Engineer: How does a small binder cover a β-sheet where aromatic side chains lie among charged ones, while also satisfying the backbone of an exposed strand? The target is a beta-lactamase-inhibitor-like PepSY-like domain-containing protein from a Sphingobacteriales bacterium.

Target: MKSISVLITAGMLALSACAVDSRPVASVQRTKAINKEAMTTFANDFKDATAVSWESEKEFSFAYFILGNEQLVAAYNKDGEHISTSRSIEFSELPLAVSLNLKKRFPNAMRIGSVSEVVFDNYANYYFTIATKKNVFRIKSTADGDMIISERQKILKQQ

Starting 64-residue minibinder: MKKEEKKKTFKISYKNGSAIEFTVNLSDAADILHFKRLIKFLLENIYGDEFSEDDMKKILKELQ

Predicted structure:
């Protein structure tokens, strides 16, 4: 069980897994379920990458790696085509237009965690989470500060 | 309906009996990735005593 590292932390499985009766069950296999086309595309896209580990979720494959001094994640679709490359940044690193609009629209919201900067061929979007007294919002913004609430999270009352 | 964007709702219970529901767009790789980062942040930083760690760990396993 290897390339588990980063997300392991995510917790996982135990793992003589691969060696058991050998059914290629995509069930637990992090590495076993990895899309080989994505791995090939990744090797061509990021020749200098180190510390590579893979995860699959649904139809996507994610390569976690280091390039230079950056910890990055590349996402691939089921056909092995590159979708985007992402890193985690702090709210203070948001483009100015995003920061100004966030402050204007949600002046007293608490910022939760960090920001995901997601880069596509020729543009970037920013995903982040904020909380107000009544709501938790997951927000997607362009670099120009065009923000939409991608999902509103529902708080259920106490039982 | 069943074709198009596939969304999934996860529930994380507070220890006081209330809960919060998160909806994730499983058709959007970036949404999945950010949601996983969010859950890891909650689990690692301050909310383990207030939220069910078991719920959060199950979410991360399901999204593997």
């Amino acid at each position: 069980m290897k390339s588990i590292s980063v997300l392991i932390t995510a917790g996982m499985l135990a793992l003589s897994a691969c060696a058991v009766d050998s059914r290629p069950v995509a069930s637990v296999q992090r590495t076993k379920a990895i899309n080989k086309e994505a791995m090939t595309t990744f090797a061509n896209d990021f020749k200098d990458a180190t510390a590579v580990s893979w995860e699959s979720e649904k139809e996507f494959s994610f390569a976690y790696f280091i390039l230079g001094n950056e910890q990055l994640v590349a996402a691939y679709n089921k056909d092995g085509e590159h979708i985007s490359t992402s890193r985690s940044i702090e709210f203070s690193e948001l483009p100015l237009a995003v920061s100004l609009n966030l402050k204007k629209r949600f002046p007293n919201a608490m910022r939760i965690g960090s920001v995901s900067e997601v880069v596509f061929d020729n543009y970037a979007n920013y995903y982040f989470t904020i909380a107000t007294k009544k709501n938790v919002f997951r927000i997607k913004s362009t670099a120009d500060g065009d923000m939409i609430i991608s999902e509103r999270q529902k708080i259920l009352k106490q039982q | 309906m069943k074709k198009e964007e596939k969304k999934k709702t996860f529930k994380i219970s507070y220890k006081n009996g209330s809960a919060i529901e998160f909806t994730v767009n499983l058709s959007d790789a970036a949404d999945i990735l950010h949601f996983k980062r969010l859950i890891k942040f909650l689990l690692e930083n301050i909310y383990g005593d207030e939220f069910s760690e078991d719920d959060m760990k199950k979410i991360l396993k399901e999204l593997q």

Analyst: The binder pairs its second strand with target Lys154 and Leu156 and lays its first helix across the sheet. All structures and binding outcomes here are computational predictions, and none comes from an assay.

Engineer: In that helix, Asp31 forms a salt bridge with target Arg138, and Arg37 hydrogen-bonds to target Ser86 and Ser116. Can I order D31N/R37H without worrying about losing binding?

Analyst: Yes, predicted binding holds steady. Asn31 hydrogen-bonds to target Arg138, which may offset the lost charge, while His37 only grazes the target. The starting design stays.

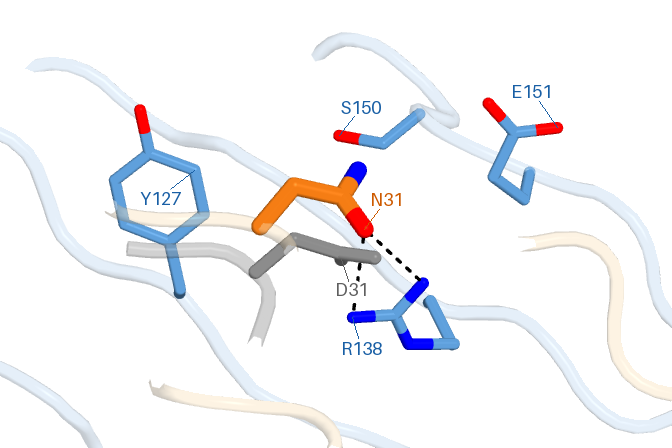
D31N near target Tyr127, Arg138 and Glu151, with the old side chain gray, the new one orange and target residues blue. In every panel, a dashed line is a polar contact in that particular model; a bond that most other predictions lack is treated as absent in the text.

Engineer: Loop residue Leu26 grazes target Lys58 and Phe60, and helix residue Leu38 rests on target Thr129. Is the binder improved by L26Y/L38F?

Analyst: It appears not; predicted binding worsens greatly. In a different pose, Tyr26 meets target Phe60, and Phe38 reaches target Thr129, Val136 and Arg138, among others. The larger rings may not fit the original arrangement.

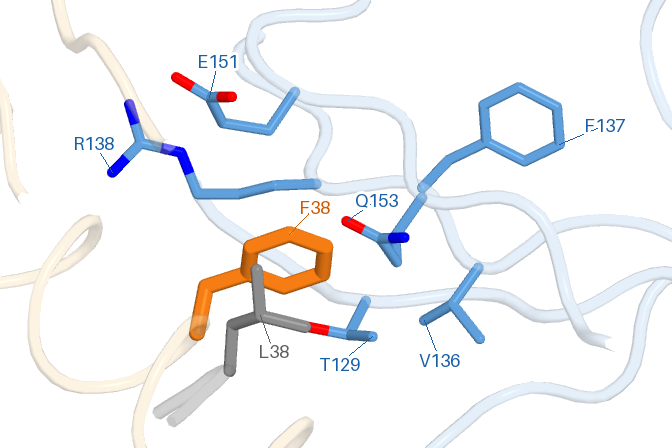
L38F near target Thr129, Val136 and Arg138, with the old binder laid onto the new pose.

Engineer: Assume L26F/F41L is introduced, changing that loop leucine and helix residue Phe41, which covers target Ile112 and Gly113. Is binding predicted to drop?

Analyst: Yes, it's predicted to drop. The binder shifts, with Phe26 against target Glu57 and Lys58. Leu41 keeps only target Gly113, so lost hydrophobic cover may contribute.

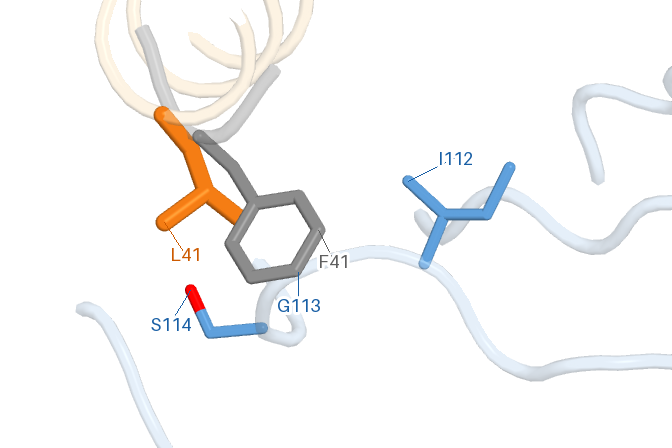
F41L near target Ile112, Gly113 and Ser114.

Engineer: Helix residue Phe35 brushes target Arg138. Can I safely change it along with Leu26, as L26V/F35Y?

Analyst: No, predicted binding falls sharply. No reliable pose emerges, so contacts cannot explain the loss.

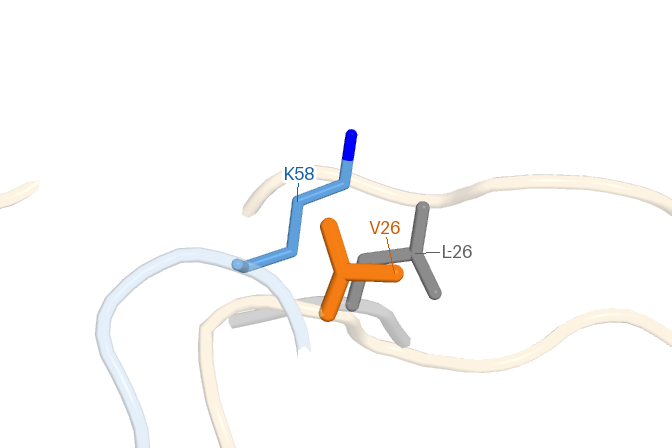
L26V near target Lys58.

Engineer: On the second strand, Glu21 pairs with target Lys154 and touches Leu156, while Phe22 lies against target Gln153. Does E21F/F22M improve the binder?

Analyst: It appears not; modelled binding worsens and the pose shifts. Phe21 still touches target Leu156 but loses the backbone pairing, and Met22 has no lasting contact. That suggests a loosened strand.

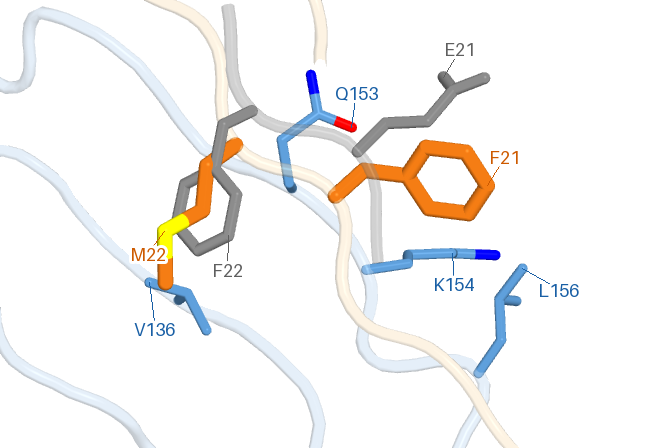
E21F/F22M near target Gln153, Lys154 and Leu156.

Engineer: Strand residue Ala19 pairs with target Leu156, and loop residue Asp28 hydrogen-bonds to target Tyr127. With A19S/D28G, is binding predicted to drop?

Analyst: Yes, it's predicted to drop steeply, with no dependable pose. Glycine cannot make that side-chain hydrogen bond and may loosen the helix entrance, though Ser19 could also be responsible.

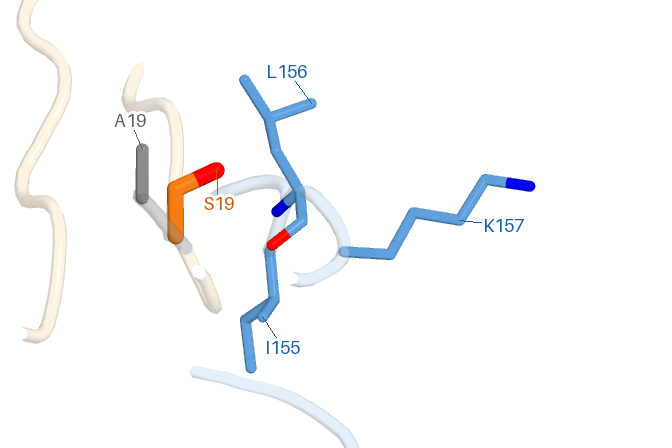
A19S near target Ile155, Leu156 and Lys157, with the variant laid onto the earlier pose.

Engineer: Lys8, on the first strand, has no stable contact, and Ala29 begins the helix against target Phe60 and Phe62. Can I order K8E/A29P without losing binding?

Analyst: Yes, binding is expected to improve, making this the best design so far. Pro29 keeps both rings and adds target Ala75 and Ile83, while Glu8 only skims target Lys58. Proline suits a helix start and plausibly fills this nonpolar patch better, though its effect isn't isolated.

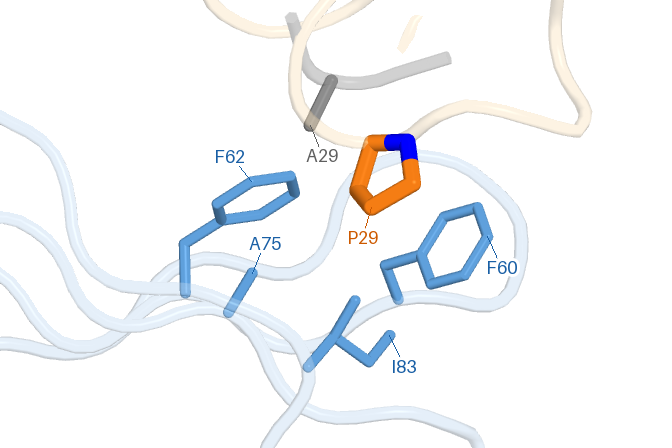
A29P near target Phe60, Phe62, Ala75 and Ile83.

Engineer: Binder Arg37 now hydrogen-bonds to target Ser116, and Lys61, in the second helix, has no regular partner. Is this design improved by R37Q/K61E?

Analyst: It appears not; predicted binding hardly changes, so neither is kept. Gln37 preserves the hydrogen bond, apparently without needing a charge, and Glu61 remains unengaged.

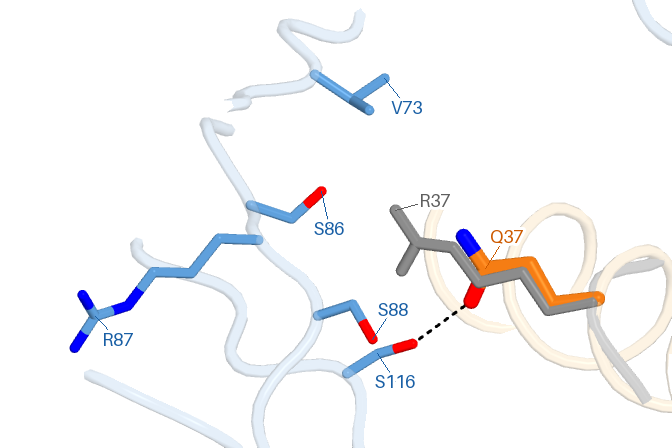
R37Q near target Ser86, Ser88 and Ser116.

Engineer: Strand residue Tyr14 touches target Ile8, the backbone of strand residue Thr23 bonds to target Arg138 and Gln153, and helix residue Ala30 sits against target Val118 and Tyr127. Assuming Y14F/T23I/A30G, is binding predicted to drop?

Analyst: No, it's predicted to stay level, and none is kept. Phe14 disengages and Gly30 makes only faint contact. Ile23 retains the backbone bonds and leans on target Glu151, and a new salt bridge from Asp28 to target Lys140 may help compensate.

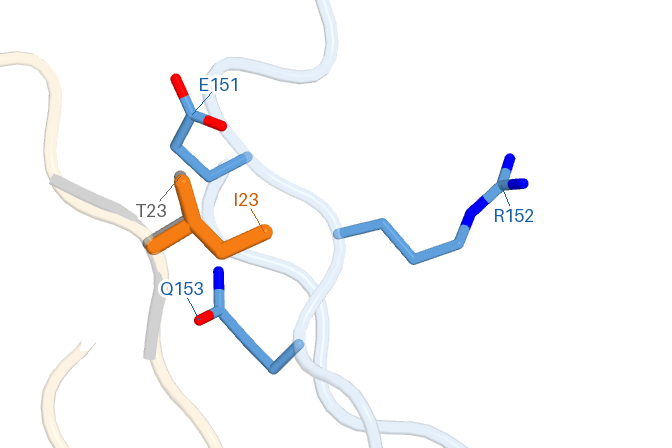
T23I near target Glu151, Arg152 and Gln153.

Engineer: Can I order just T23I/A30G, from the same starting contacts, without losing binding?

Analyst: Yes, predicted binding holds steady, and the design stays as it is. Both residues behave as in the previous round, which suggests that Y14F matters little in this setting.

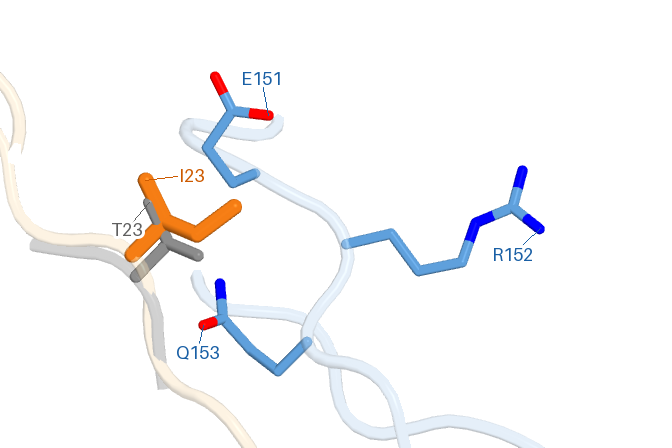
T23I beside target Glu151, Arg152 and Gln153.

Engineer: Strand residue Ser18 touches target Gln158, and loop residue Tyr47 contacts target Gly11 and Met12. Thr23 still has its backbone bonds. Is the binder improved by S18D/T23I/Y47P?

Analyst: It appears so; predicted binding rises, and all three carry forward. Asp18 hydrogen-bonds to target Ser3 and the Gln158 backbone and lies against Lys157. Ile23 behaves as before, and Pro47 loses contact. The new polar contacts may explain the gain, but Asp18 can't be credited alone.

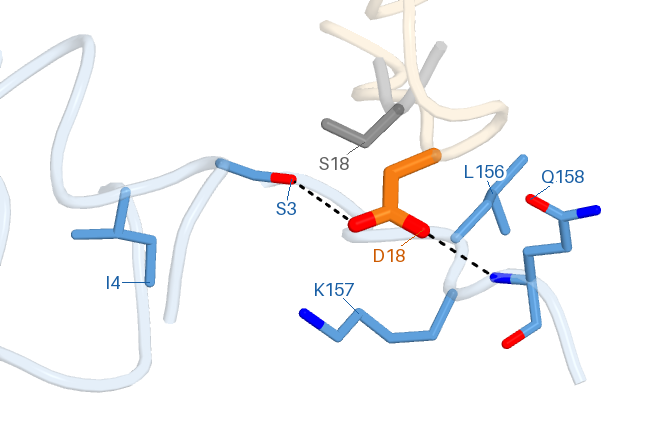
S18D near target Ser3, Lys157 and Gln158.

Engineer: Strand residue Gly17 skims target Gln158, Asp28 bonds to target Tyr127, and helix residue Lys36 forms salt bridges with target Glu55 and Glu57. Assume G17T/D28L/K36L is introduced. Is binding predicted to drop?

Analyst: Yes, it's predicted to drop heavily, with no trustworthy pose. Leucine can replace neither the hydrogen bond nor the salt bridges, a plausible cause, though Thr17 may contribute.

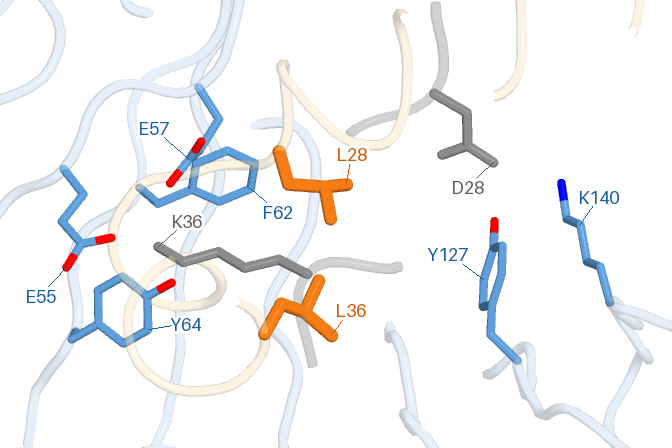
D28L/K36L near target Glu55, Glu57 and Tyr127, with the variant laid onto the earlier pose.

Engineer: Binder Arg37 bonds to target Ser116, and Leu38 rests on target Thr129. Can I order R37K/L38N without worry?

Analyst: No, binding is expected to drop. Yet Lys37 hydrogen-bonds to target Ser88, Ser114, Val115 and Ser116, and Asn38 to target Thr129. Those bonds may not repay the cost of stripping water from polar groups and losing leucine's packing.

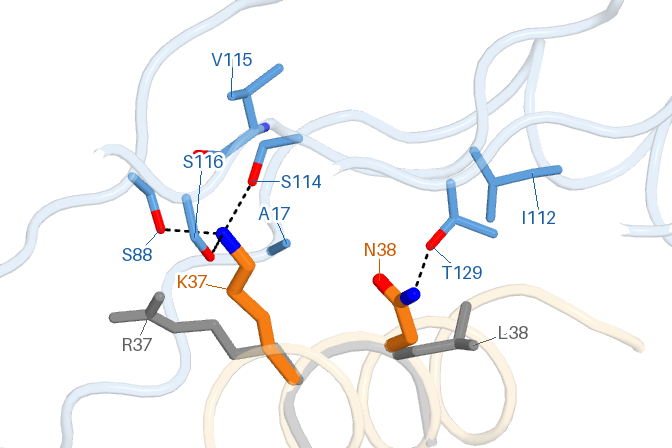
R37K/L38N near target Ser88, Ser114, Ser116 and Thr129.

Engineer: Binder Tyr14 now contacts target Ser3 and Val6, Phe35 lies against target Arg138, and loop residue Phe51 meets target Val6 and Leu7. Does Y14F/F35N/F51M improve things?

Analyst: It appears not; predicted binding is far worse and the pose moves. Asn35 hydrogen-bonds to target Arg138, but Phe14 and Met51 disengage. Losing hold of the target's N-terminal helix may be part of the cause.

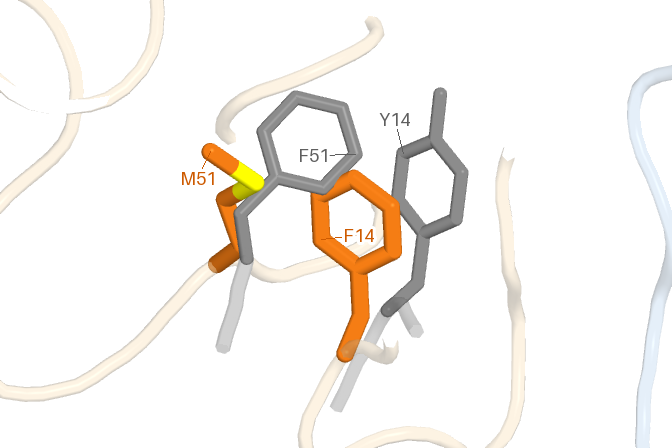
Y14F/F51M with the old binder laid onto the new pose and no target residue close enough to draw.

Engineer: Helix residue Lys40 has no stable contact, and loop residue Glu50 brushes target Lys2 and Val6. With K40E/E50I, is binding predicted to drop?

Analyst: No, it's predicted to rise, giving a new best design so far. Glu40 has no partner and Ile50 only grazes target Gly11, so their contacts don't explain it. The effect may be indirect, as Tyr14 gains target Leu7, Leu33 gains target Phe62, and Ile46 gains target Gly11.

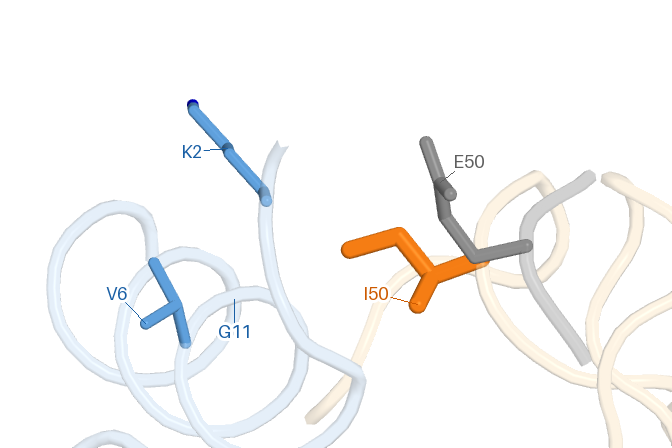
E50I near target Lys2, Val6 and Gly11.

Engineer: Binder Tyr14 now rests on target Ile4 and Leu7, Ala30 on target Val118 and Tyr127, and Phe35 on target Arg138. Can I safely order Y14I/A30I/F35V?

Analyst: No, predicted binding drops sharply. Ile30 and Val35 keep those partners, but Ile14 only skims target Ser3 and the pose shifts. β-branched residues tend to suit helices poorly, which may matter at positions 30 and 35.

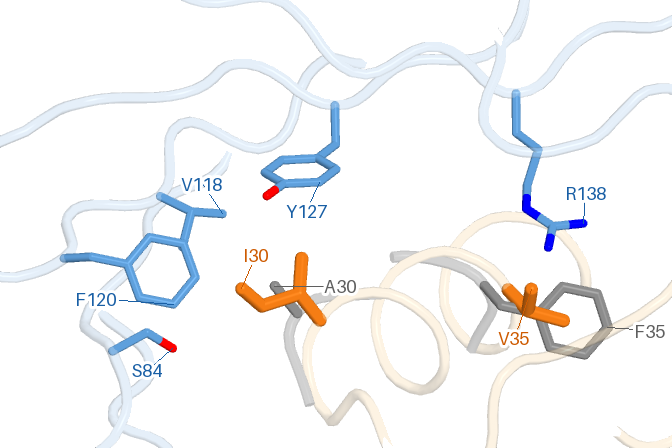
A30I/F35V near target Val118, Tyr127 and Arg138.

Engineer: Binder Asp18 contacts target Ile4, Lys157 and Gln158, strand residue Ile20 covers target Val136 and Gln153, and Arg37 now just brushes target Tyr64 and Val73. Is the binder improved by D18W/I20D/R37F?

Analyst: It appears not; predicted binding worsens. Trp18 meets target Ile155 and Lys157, Phe37 meets target Tyr64, and Asp20 turns to target Ile4. A charge probably suits the nonpolar spot at target Val136 poorly, though the effects can't be separated.

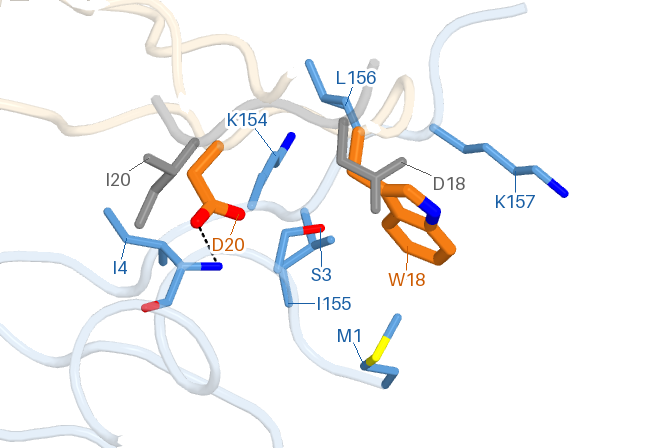
D18W/I20D near target Ile4, Ile155 and Lys157.

Engineer: Which design is best overall?

Analyst: The one carrying K8E/S18D/T23I/A29P/K40E/Y47P/E50I. It is predicted to bind far better than the start, with a confidently modelled interface.

Final sequence: MKKEEKKETFKISYKNGDAIEFIVNLSDPADILHFKRLIEFLLENIPGDIFSEDDMKKILKELQ

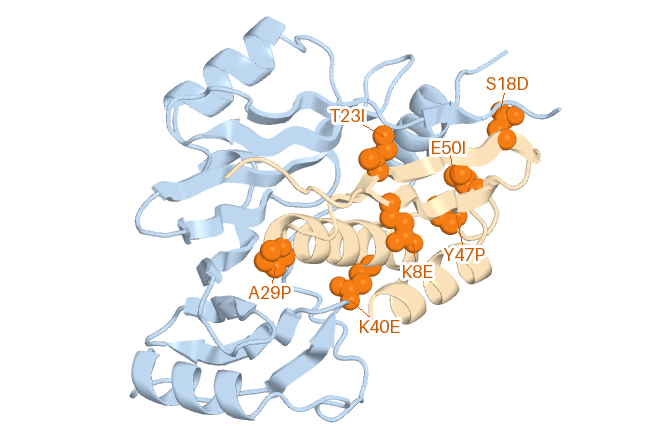
The final complex, with the target pale blue, the binder pale orange and side chains that differ from the start as orange spheres.

Engineer: What does this target want from a binder?

Analyst: The predictions favor a strand that pairs through binder positions 19 and 21 with target Leu156 and Lys154, while the backbone at 23 bonds to target Arg138 and Gln153. Along it, they favor nonpolar Ile20 and Phe22, and a hydrogen-bond acceptor such as Asp18.

On the helix, they favor compact Pro29 and Ala30 against the target's aromatic rings, with Leu33, His34, Phe35, Leu38 and Phe41 covering the sheet. Polar partners complete the fit: Asp28 for target Tyr127, Asp31 for target Arg138, and Lys36 for target Glu55 and Glu57. Asparagine appears tolerated at 31, as do histidine and glutamine at 37. The binder's aromatic Tyr14 and Phe51 hold the target's N-terminal helix.

The predictions disfavor variants that remove Asp28 or Lys36, put polar side chains at 20 or 38, enlarge 30 or 38, or replace Leu26 or Phe35. Those substitutions all come in combinations, so each warning is an inference. Extra contacts alone do not ensure better predicted binding, particularly when the pose moves.